A binder for this site on the fluorescence recovery protein of Mesorhizobium has to cover aromatic side chains while accommodating the charged and polar groups around them. Burying a ring is generally favorable, but taking water away from a charge without giving it a partner is costly. We follow a nanobody through a series of variants facing that problem. Every structure and effect here is computed, and none is confirmed by experiment.

The target sequence is: MNDSSWSASEKKLARHAFDKALEAALAKTMAEFKSKASAVTVPSQMWELEAYLREQRRDIDRTFDYRYSQLLYVFTHLIRAGCLDEKLLAGLSQDKRDVIRRDLAFAAGRPASG

The starting nanobody is: EVQLVESGGGLVQPGGSLRLSCAASGFTIKYRASSWVRQAPGKGLEWIGWILPHGLIDYNPSLKSLVTISRDNSKNTLYLQMNSLRAEDTATYYCATDDPESDSPGELHYWGQGTTVTVSS

The two are predicted to dock like this:
């Protein structure tokens, strides 16, 4: 789905929802980092924590892709991850909301051959 | 011409592993949302998971522990690694991809012909 399929109001609410989800994801990572750091008792655990942070940064970079063609997949992932309140997407068109709901249930139909 | 060709299917024993490949031609797979889907004999389609251009991977929760999706952009190829296979994993496995220029939300526009996996003693 390209950017011409998104109204100006949809683009604004999508940006807001995306930014709120990023804030939530970073807060979750920071809380887990603090917990792991406070549990370190031997030097090798410092290197395990370094590896953890590298993977978390990589996961954030992979998840938060603001392209309109990918945004419905990203929102679906973020709702499942507990980082995005679906209510923030209530202003999207019905067809976009239906895709998110279908993808949350993994009930996507097979499209006609292109 | 856009094409997806699955390969790597065959007969495997229970508990075994298998890697399926999906070779893409006529487009660059790293710019597409791509999925693996399977259909067991006499059953409906079951979505396995997807991979997005930026690398986000999501799995069907019932299959998450058994499968790994990956992509090799230099070979323009999508992979499905399956482990600890059971008889119920017998199915035809398809790869499919979107068309980012399409106005149709959530559609997988291009599908391969499928590769058959049989899990049997």
């Amino acid at each position: 789905m390209n950017d011409s399929s998104w109204s100006a109001s949809e683009k604004k609410l999508a940006r807001h929802a995306f930014d709120k989800a990023l804030e939530a994801a970073l807060a979750k990572t920071m809380a887990e980092f603090k917990s792991k750091a406070s549990a370190v008792t031997v030097p090798s655990q410092m290197w395990e924590l370094e590896a953890y942070l590298r993977e978390q940064r990589r996961d954030i970079d992979r998840t938060f892709d603001y392209r309109y063609s990918q945004l419905l997949y990203v929102f679906t992932h973020l709702i499942r991850a507990g980082c995005l309140d679906e209510k923030l997407l209530a202003g999207l068109s019905q067809d976009k909301r239906d895709v998110i709901r279908r993808d949350l249930a993994f009930a996507a139909g097979r499209p006609a051959s292109g | 011409e856009v094409q997806l060709v699955e390969s790597g299917g065959g007969l495997v024993q229970p508990g075994g592993s298998l890697r399926l490949s999906c070779a893409a031609s006529g487009f660059t797979i790293k710019y597409r949302a791509s999925s693996w889907v399977r259909q067991a004999p006499g059953k409906g389609l079951e979505w396995i998971g997807w991979i997005l251009p930026h690398g986000l991977i999501d799995y069907n929760p019932s299959l998450k522990s058994l499968v790994t999706i990956s992509r090799d952009n230099s070979k323009n190829t999508l992979y499905l690694q399956m482990n600890s296979l059971r008889a119920e994993d017998t199915a035809t496995y398809y790869c499919a991809t979107d068309d980012p220029e399409s106005d149709s939300p959530g559609e997988l526009h291009y599908w391969g012909q499928g590769t058959t996996v049989t899990v049997s003693s």

At the outset, the binder's Ala33, Trp50 and Leu52 gather around target Tyr73. Further along CDR2, the second binding loop, His54, Leu56 and Asp58 meet a more polar patch that includes target Arg62, Asp65 and His77. CDR3 reaches the target's N-terminus and the helix bearing Val99 and Arg102. We compare each step with the parent sequence, meaning the best design up to that point.

## Step 1: Positions 50, 100 and 108

We begin with Trp50Arg/Pro100Ser/Leu108Met, and the modelled interface deteriorates. In the parent, Trp50 lies against target Tyr73, Thr76, Asp103 and Phe106, while the two CDR3 residues only graze the target. The variant cannot be placed reliably. Losing the broad indole ring is a plausible cause, but the three substitutions are not separated.

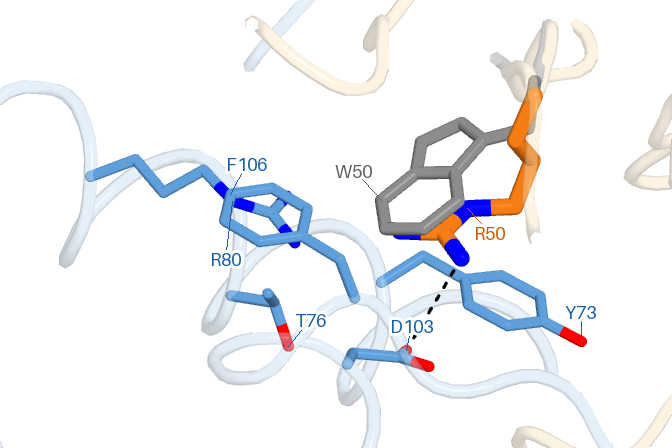
Trp50Arg is shown with the old side chain in gray, the new one in orange, and target residues including Tyr73, Asp103 and Phe106 in blue. Only one of the repeated predictions is pictured each time, with dashes for its possible hydrogen bonds; the text counts only contacts that most of the models share.

## Step 2: Position 52

With Leu52Arg, the modelled interface deteriorates sharply. Leucine rests against target Tyr73, whereas the arginine variant has no dependable placement. A long, charged side chain probably makes a poor cover for that ring.

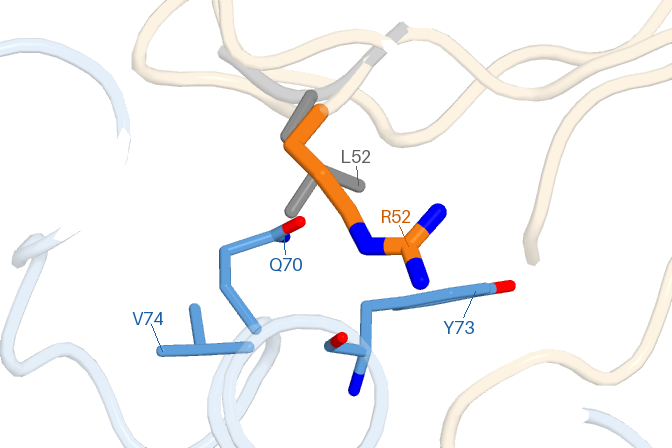
Leu52Arg is overlaid on the parent's pose beside target Gln70, Tyr73 and Val74.

## Step 3: Positions 50, 54 and 101

Trp50Arg/His54Ile/Glu101Asp brings a large deterioration of the modelled interface. Besides the tryptophan, it removes a histidine that hydrogen-bonds to target Arg67 and the backbone of Asp61. Binder Glu101 bonds to target Asn2 through its backbone, which aspartate could in principle also do. The new arrangement is uncertain, and we cannot divide the blame.

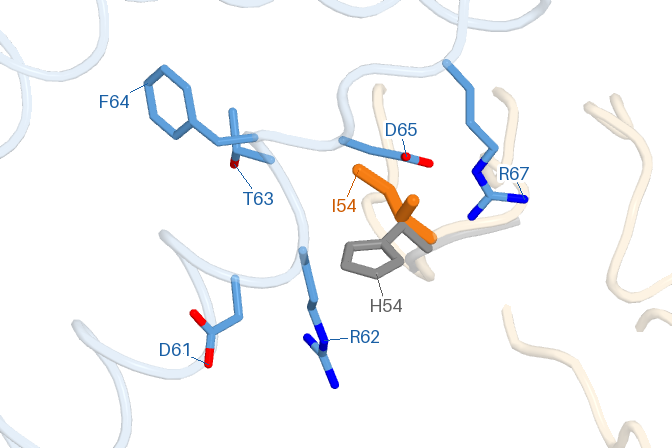
His54Ile is superimposed on the parent's pose, with target Asp61 through Asp65 and Arg67.

## Step 4: Position 56

Next comes Leu56Gly, and the modelled interface deteriorates severely. Leucine sits against target Thr63 and His77. Glycine offers no side chain to cover them and makes the loop more flexible, either of which could explain why no clear pose emerges.

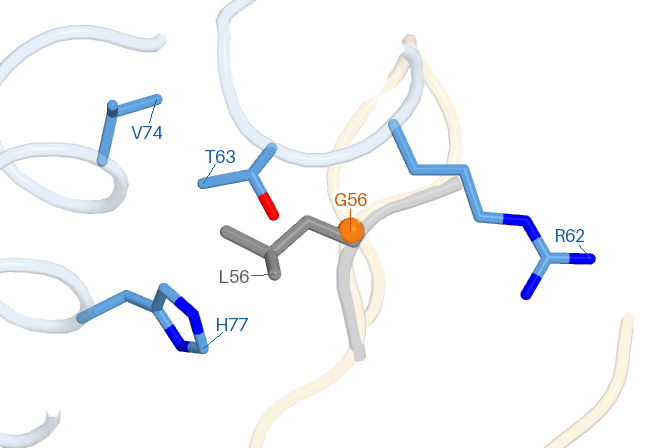
Leu56Gly is laid onto the parent's pose near target Arg62, Thr63, Val74 and His77.

## Step 5: Positions 55, 99 and 110

Under Gly55Asn/Asp99Leu/Tyr110Trp, the modelled interface deteriorates greatly. Gly55 only brushes target Arg62, Asp99 only brushes target Met1, and Tyr110 has no consistent partner. Such marginal contacts do not explain why the variant's placement becomes unreliable.

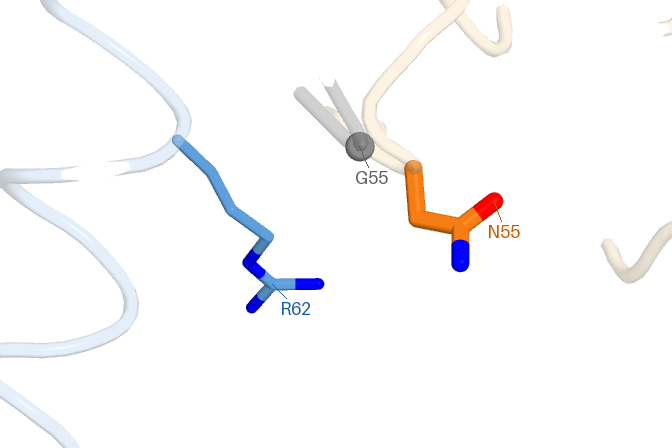
Gly55Asn appears beside target Arg62.

## Step 6: Position 99

Asp99Ile on its own makes the modelled interface deteriorate steeply. Aspartate makes only glancing contact with target Met1, yet isoleucine leaves the pose unresolved. Perhaps the aspartate helps shape CDR3, though the target contacts cannot tell us.

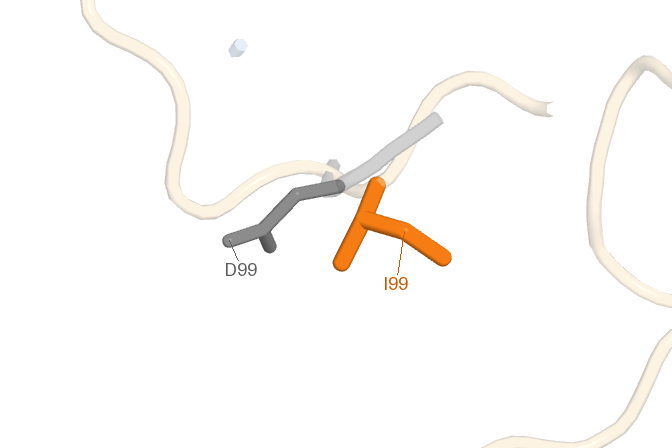
Asp99Ile is shown with no target residue close enough to draw.

## Step 7: Position 109

When we turn to His109Tyr, the modelled interface deteriorates. This CDR3 histidine has no persistent target contact, and the tyrosine variant yields no trustworthy geometry, so the cause stays open.

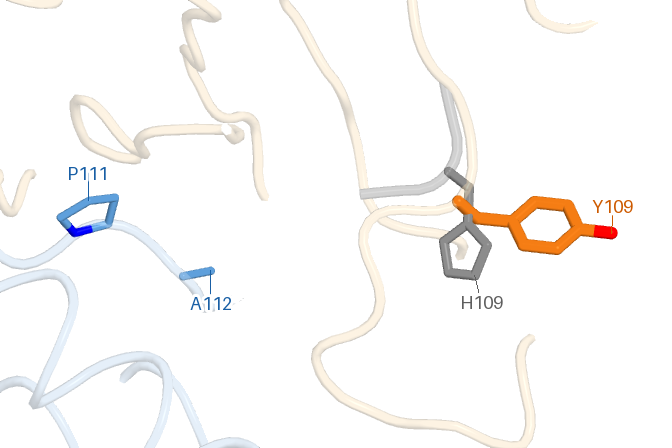
His109Tyr is drawn with target Pro111 and Ala112.

## Step 8: Position 54

His54Ile now appears alone, and the modelled interface deteriorates heavily. Histidine lies along target Arg62 and Asp65 while bonding to Asp61 and Arg67; with isoleucine, the binder's position is in doubt. Isoleucine cannot make those side-chain bonds, and its branched, nonpolar bulk may fit badly against this polar stretch.

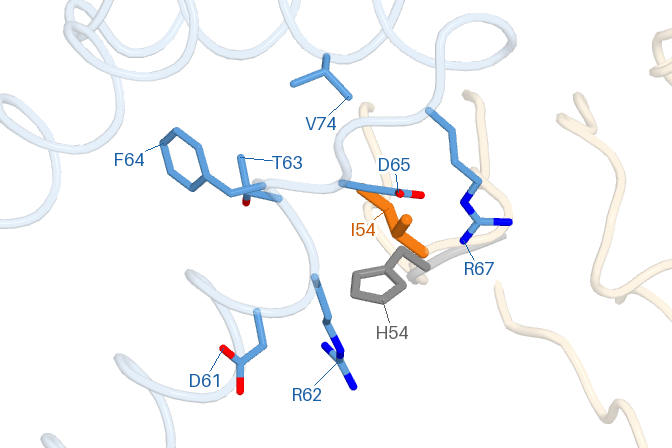
His54Ile is overlaid on the parent's pose among target residues including Asp61, Arg62, Asp65 and Arg67.

## Step 9: Position 52

With Leu52Ile, the modelled interface improves. Both isomers contact target Tyr73. Elsewhere, binder Leu56 gains a backbone-to-backbone hydrogen bond with target Arg62, while the backbone of binder Tyr59 loses its bond to target Arg80. Moving the branch point may let CDR2 settle differently while keeping the ring covered. This variant becomes the parent sequence.

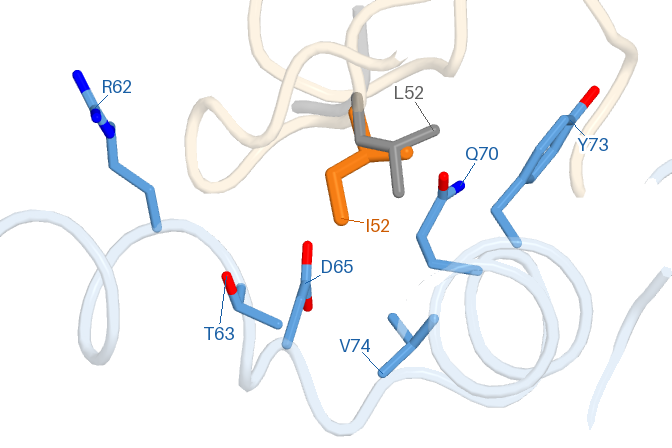
Leu52Ile is shown with target residues including Arg62, Gln70 and Tyr73.

## Step 10: Positions 33, 55 and 56

For Ala33Val/Gly55Leu/Leu56Arg, the modelled interface deteriorates drastically. All three enlarge residues at the interface: Ala33 against target Tyr73, Gly55 at the edge of Arg62, and Leu56 against Thr63 and His77. Crowding or the added charge could be responsible, but there is no credible new pose and no single substitution is isolated.

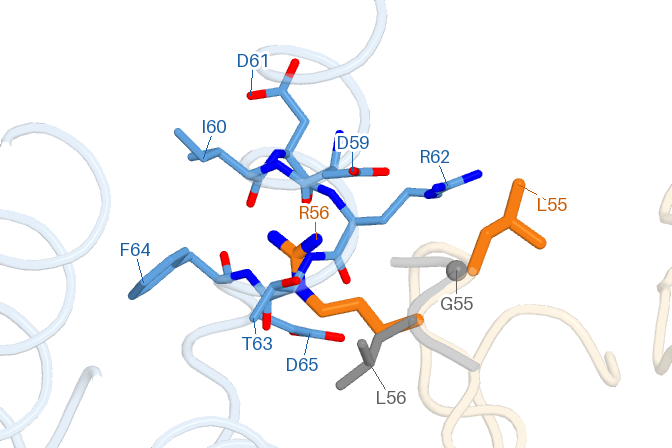
Leu56Arg and Gly55Leu are laid onto the parent's pose beside target Asp59 through Asp65.

## Step 11: Position 54

His54Ala improves the modelled interface. In the current parent, histidine hydrogen-bonds to the target backbone at Asp61 and Phe64. Alanine gives up those bonds but keeps the contact with Arg62 and Asp65, along with its own backbone bond to Asp65.

The histidine's side-chain bonds are therefore dispensable, which suggests that isoleucine's difficulty lies in its shape or nonpolar bulk. Ala54 joins Ile52 in the parent sequence.

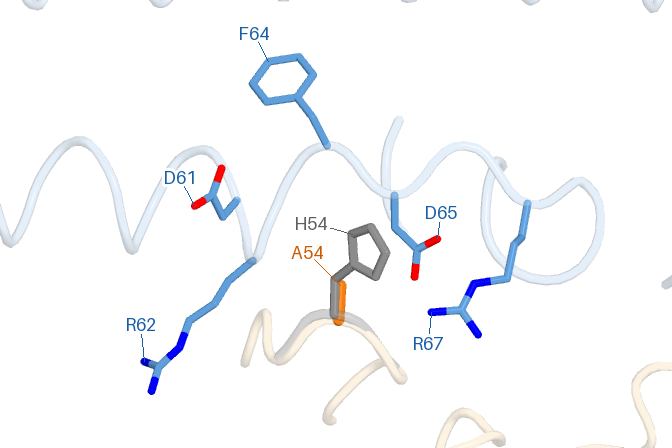
His54Ala is drawn with target Asp61, Arg62, Phe64, Asp65 and Arg67.

## Step 12: Position 106

Gly106Ala adds a methyl group to CDR3, and the modelled interface deteriorates. The backbone bond to target Arg102 survives, alanine reaches target Tyr73, and binder Asp103 gains a hydrogen bond to target Asn2. However, binder Trp50 loses contact with target Phe106, and binder Pro100 loses its backbone bond with Asn2. The loop may need glycine's small size or flexibility more than it needs another contact.

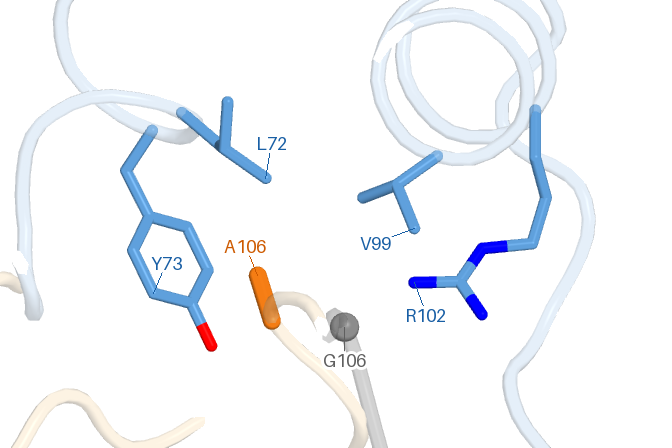
Gly106Ala appears with target Leu72, Tyr73, Val99 and Arg102.

## Step 13: Position 104

Ser104Glu leaves the modelled interface essentially unchanged. Serine has no regular partner, and glutamate merely skims target Met1. Binder Ser102 gains a backbone bond with target Asn2, while framework Trp47 loses contact with target Ala107. The position seems peripheral, and the parent keeps its serine.

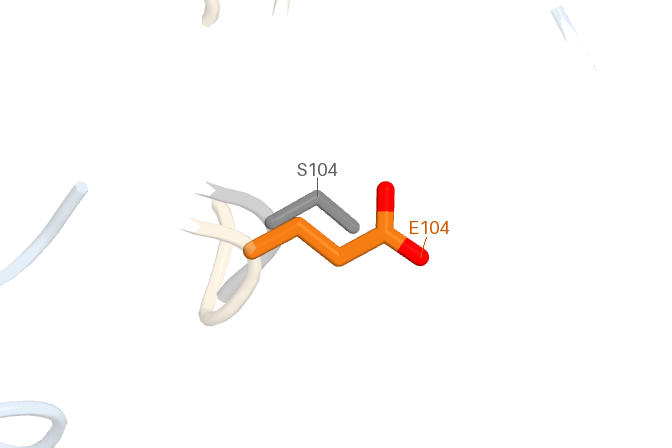
Ser104Glu is shown without target residues, as none is near enough.

## Step 14: Positions 52, 104 and 107

Taken together, Ile52Leu/Ser104Glu/Glu107Val improves the modelled interface. The restored leucine still covers target Tyr73, Glu104 has no stable partner, and Val107 lightly touches target Ala112 where glutamate had no lasting contact. Binder Ser102 gains a backbone bond with target Asn2. Meanwhile, binder Trp50 and Pro53 lose contact with target Phe106 and Arg67 respectively, and Ala54 loses its backbone bond to target Asp65.

These contacts do not readily explain the gain. Ser104Glu is neutral alone, but that does not establish which substitution helps here. All three pass into the parent sequence.

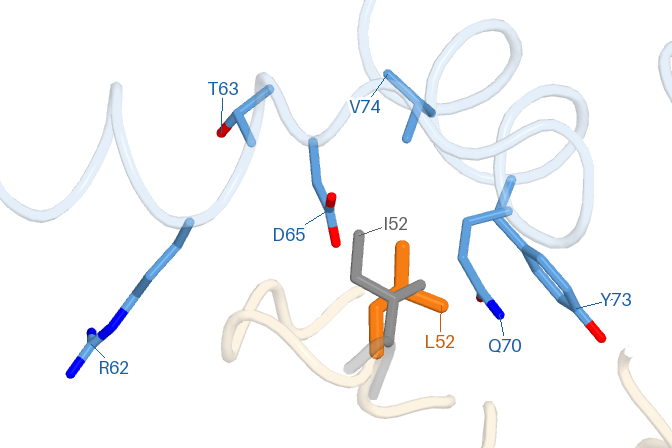
Ile52Leu is shown with target residues including Gln70, Tyr73 and Val74.

## Step 15: Position 56

After Leu56Tyr, the modelled interface deteriorates sharply. Leucine fits against target Thr63 and His77, while the tyrosine variant cannot be positioned with any assurance. Since glycine also fares badly, this spot seems to suit a medium-sized aliphatic side chain.

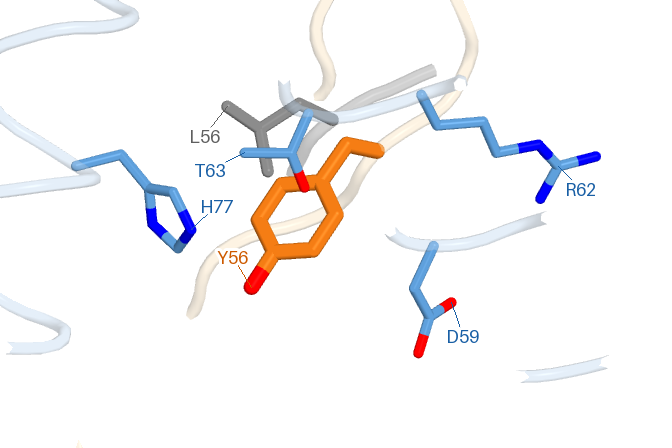
Leu56Tyr is drawn with target Asp59, Arg62, Thr63 and His77.

## Step 16: Position 99

Asp99Trp causes a major deterioration of the modelled interface. Like aspartate, tryptophan scarcely reaches target Met1, but the binder shifts. Its Leu56 loses contact with target Thr63, and its Glu101 and Ser102 lose their backbone bonds to target Asn2. Together with the isoleucine result, this suggests that hydrophobic bulk here disturbs how CDR3 is presented.

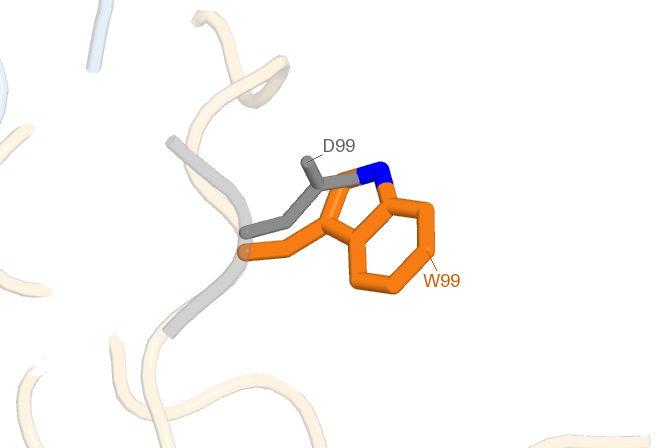
Asp99Trp appears with no target residue within drawing distance.

## Step 17: Position 52

With Leu52Met, the modelled interface deteriorates greatly. Methionine keeps the contact with target Tyr73 and adds Gln70, while binder Pro100 loses its backbone bond with target Asn2. Those changes hardly account for so large an effect. The compact, branched shapes of leucine and isoleucine may seat better than a flexible, unbranched chain.

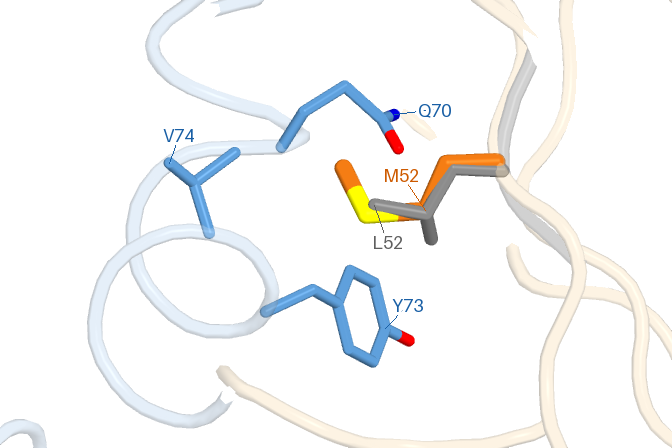
Leu52Met is shown beside target Gln70, Tyr73 and Val74.

## Step 18: Position 58

The substitution is Asp58Thr, and the modelled interface deteriorates severely. Aspartate both touches and hydrogen-bonds to target His77; with threonine, no convincing arrangement appears. A shorter, neutral side chain probably cannot replace the carboxylate, which in the starting design also forms a salt bridge with target Arg80.

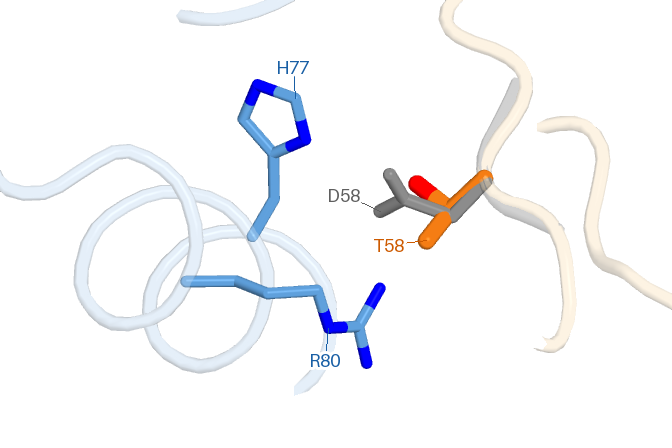
Asp58Thr is superimposed on the parent's pose beside target His77 and Arg80.

## Step 19: Position 52

Leu52Arg returns on the current parent, and again the modelled interface deteriorates by a wide margin. The binder adopts a different pose, with arginine against target Asp61 instead of Tyr73. This supports the inference that the spot beside the ring is unsuited to a long, charged side chain.

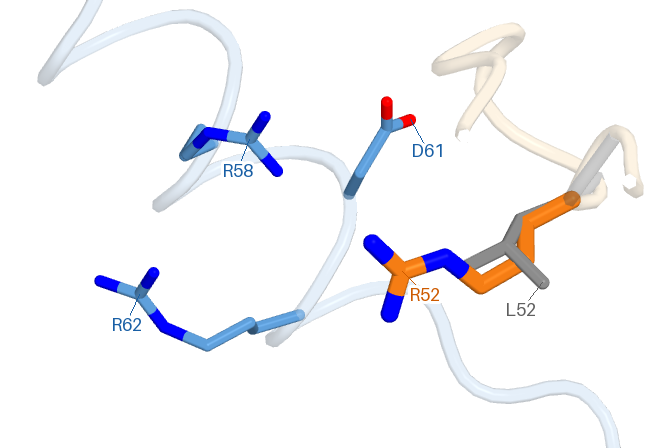
Leu52Arg is shown with the parent laid onto the variant's pose, near target Arg58, Asp61 and Arg62.

## What the predictions favor

The best design comes from step 14: EVQLVESGGGLVQPGGSLRLSCAASGFTIKYRASSWVRQAPGKGLEWIGWILPAGLIDYNPSLKSLVTISRDNSKNTLYLQMNSLRAEDTATYYCATDDPESDEPGVLHYWGQGTTVTVSS

It differs from the start by His54Ala/Ser104Glu/Glu107Val. Its modelled interface is greatly improved over the starting one and is predicted with moderate confidence.

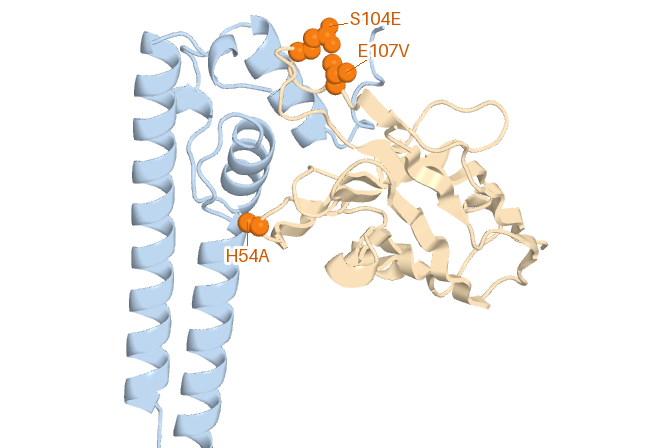
The whole final complex has the target in pale blue and the binder in pale orange, with the side chains that differ from the start as orange spheres.

For this target, the predictions favor a nonpolar cluster around Tyr73, supplied by the binder's Ala33, Trp50 and a branched aliphatic residue at 52, either leucine or isoleucine. Trp50 also covers target Thr76 and Asp103, although neither it nor Ala33 is tested alone. Along the rest of CDR2, they favor a small alanine at 54 against target Arg62 and Asp65, leucine at 56 against Thr63 and His77, and aspartate at 58 bonding to His77.

CDR3 contributes largely through its backbone. Binder residues 100 to 102 hydrogen-bond to the target's N-terminus and Gly106 to target Arg102, while Pro105 rests against target Met1, Asp95 and Val99. The predictions favor keeping Gly106, and also Asp99 and His109 despite their scant contact. Glutamate is tolerated at 104, and valine at 107 is supported only as part of a combination.

They disfavor arginine or methionine at 52, isoleucine at 54, glycine or tyrosine at 56, threonine at 58, and bulky hydrophobic residues at 99. At this site, a side chain of suitable size and shape appears to matter more than an extra contact.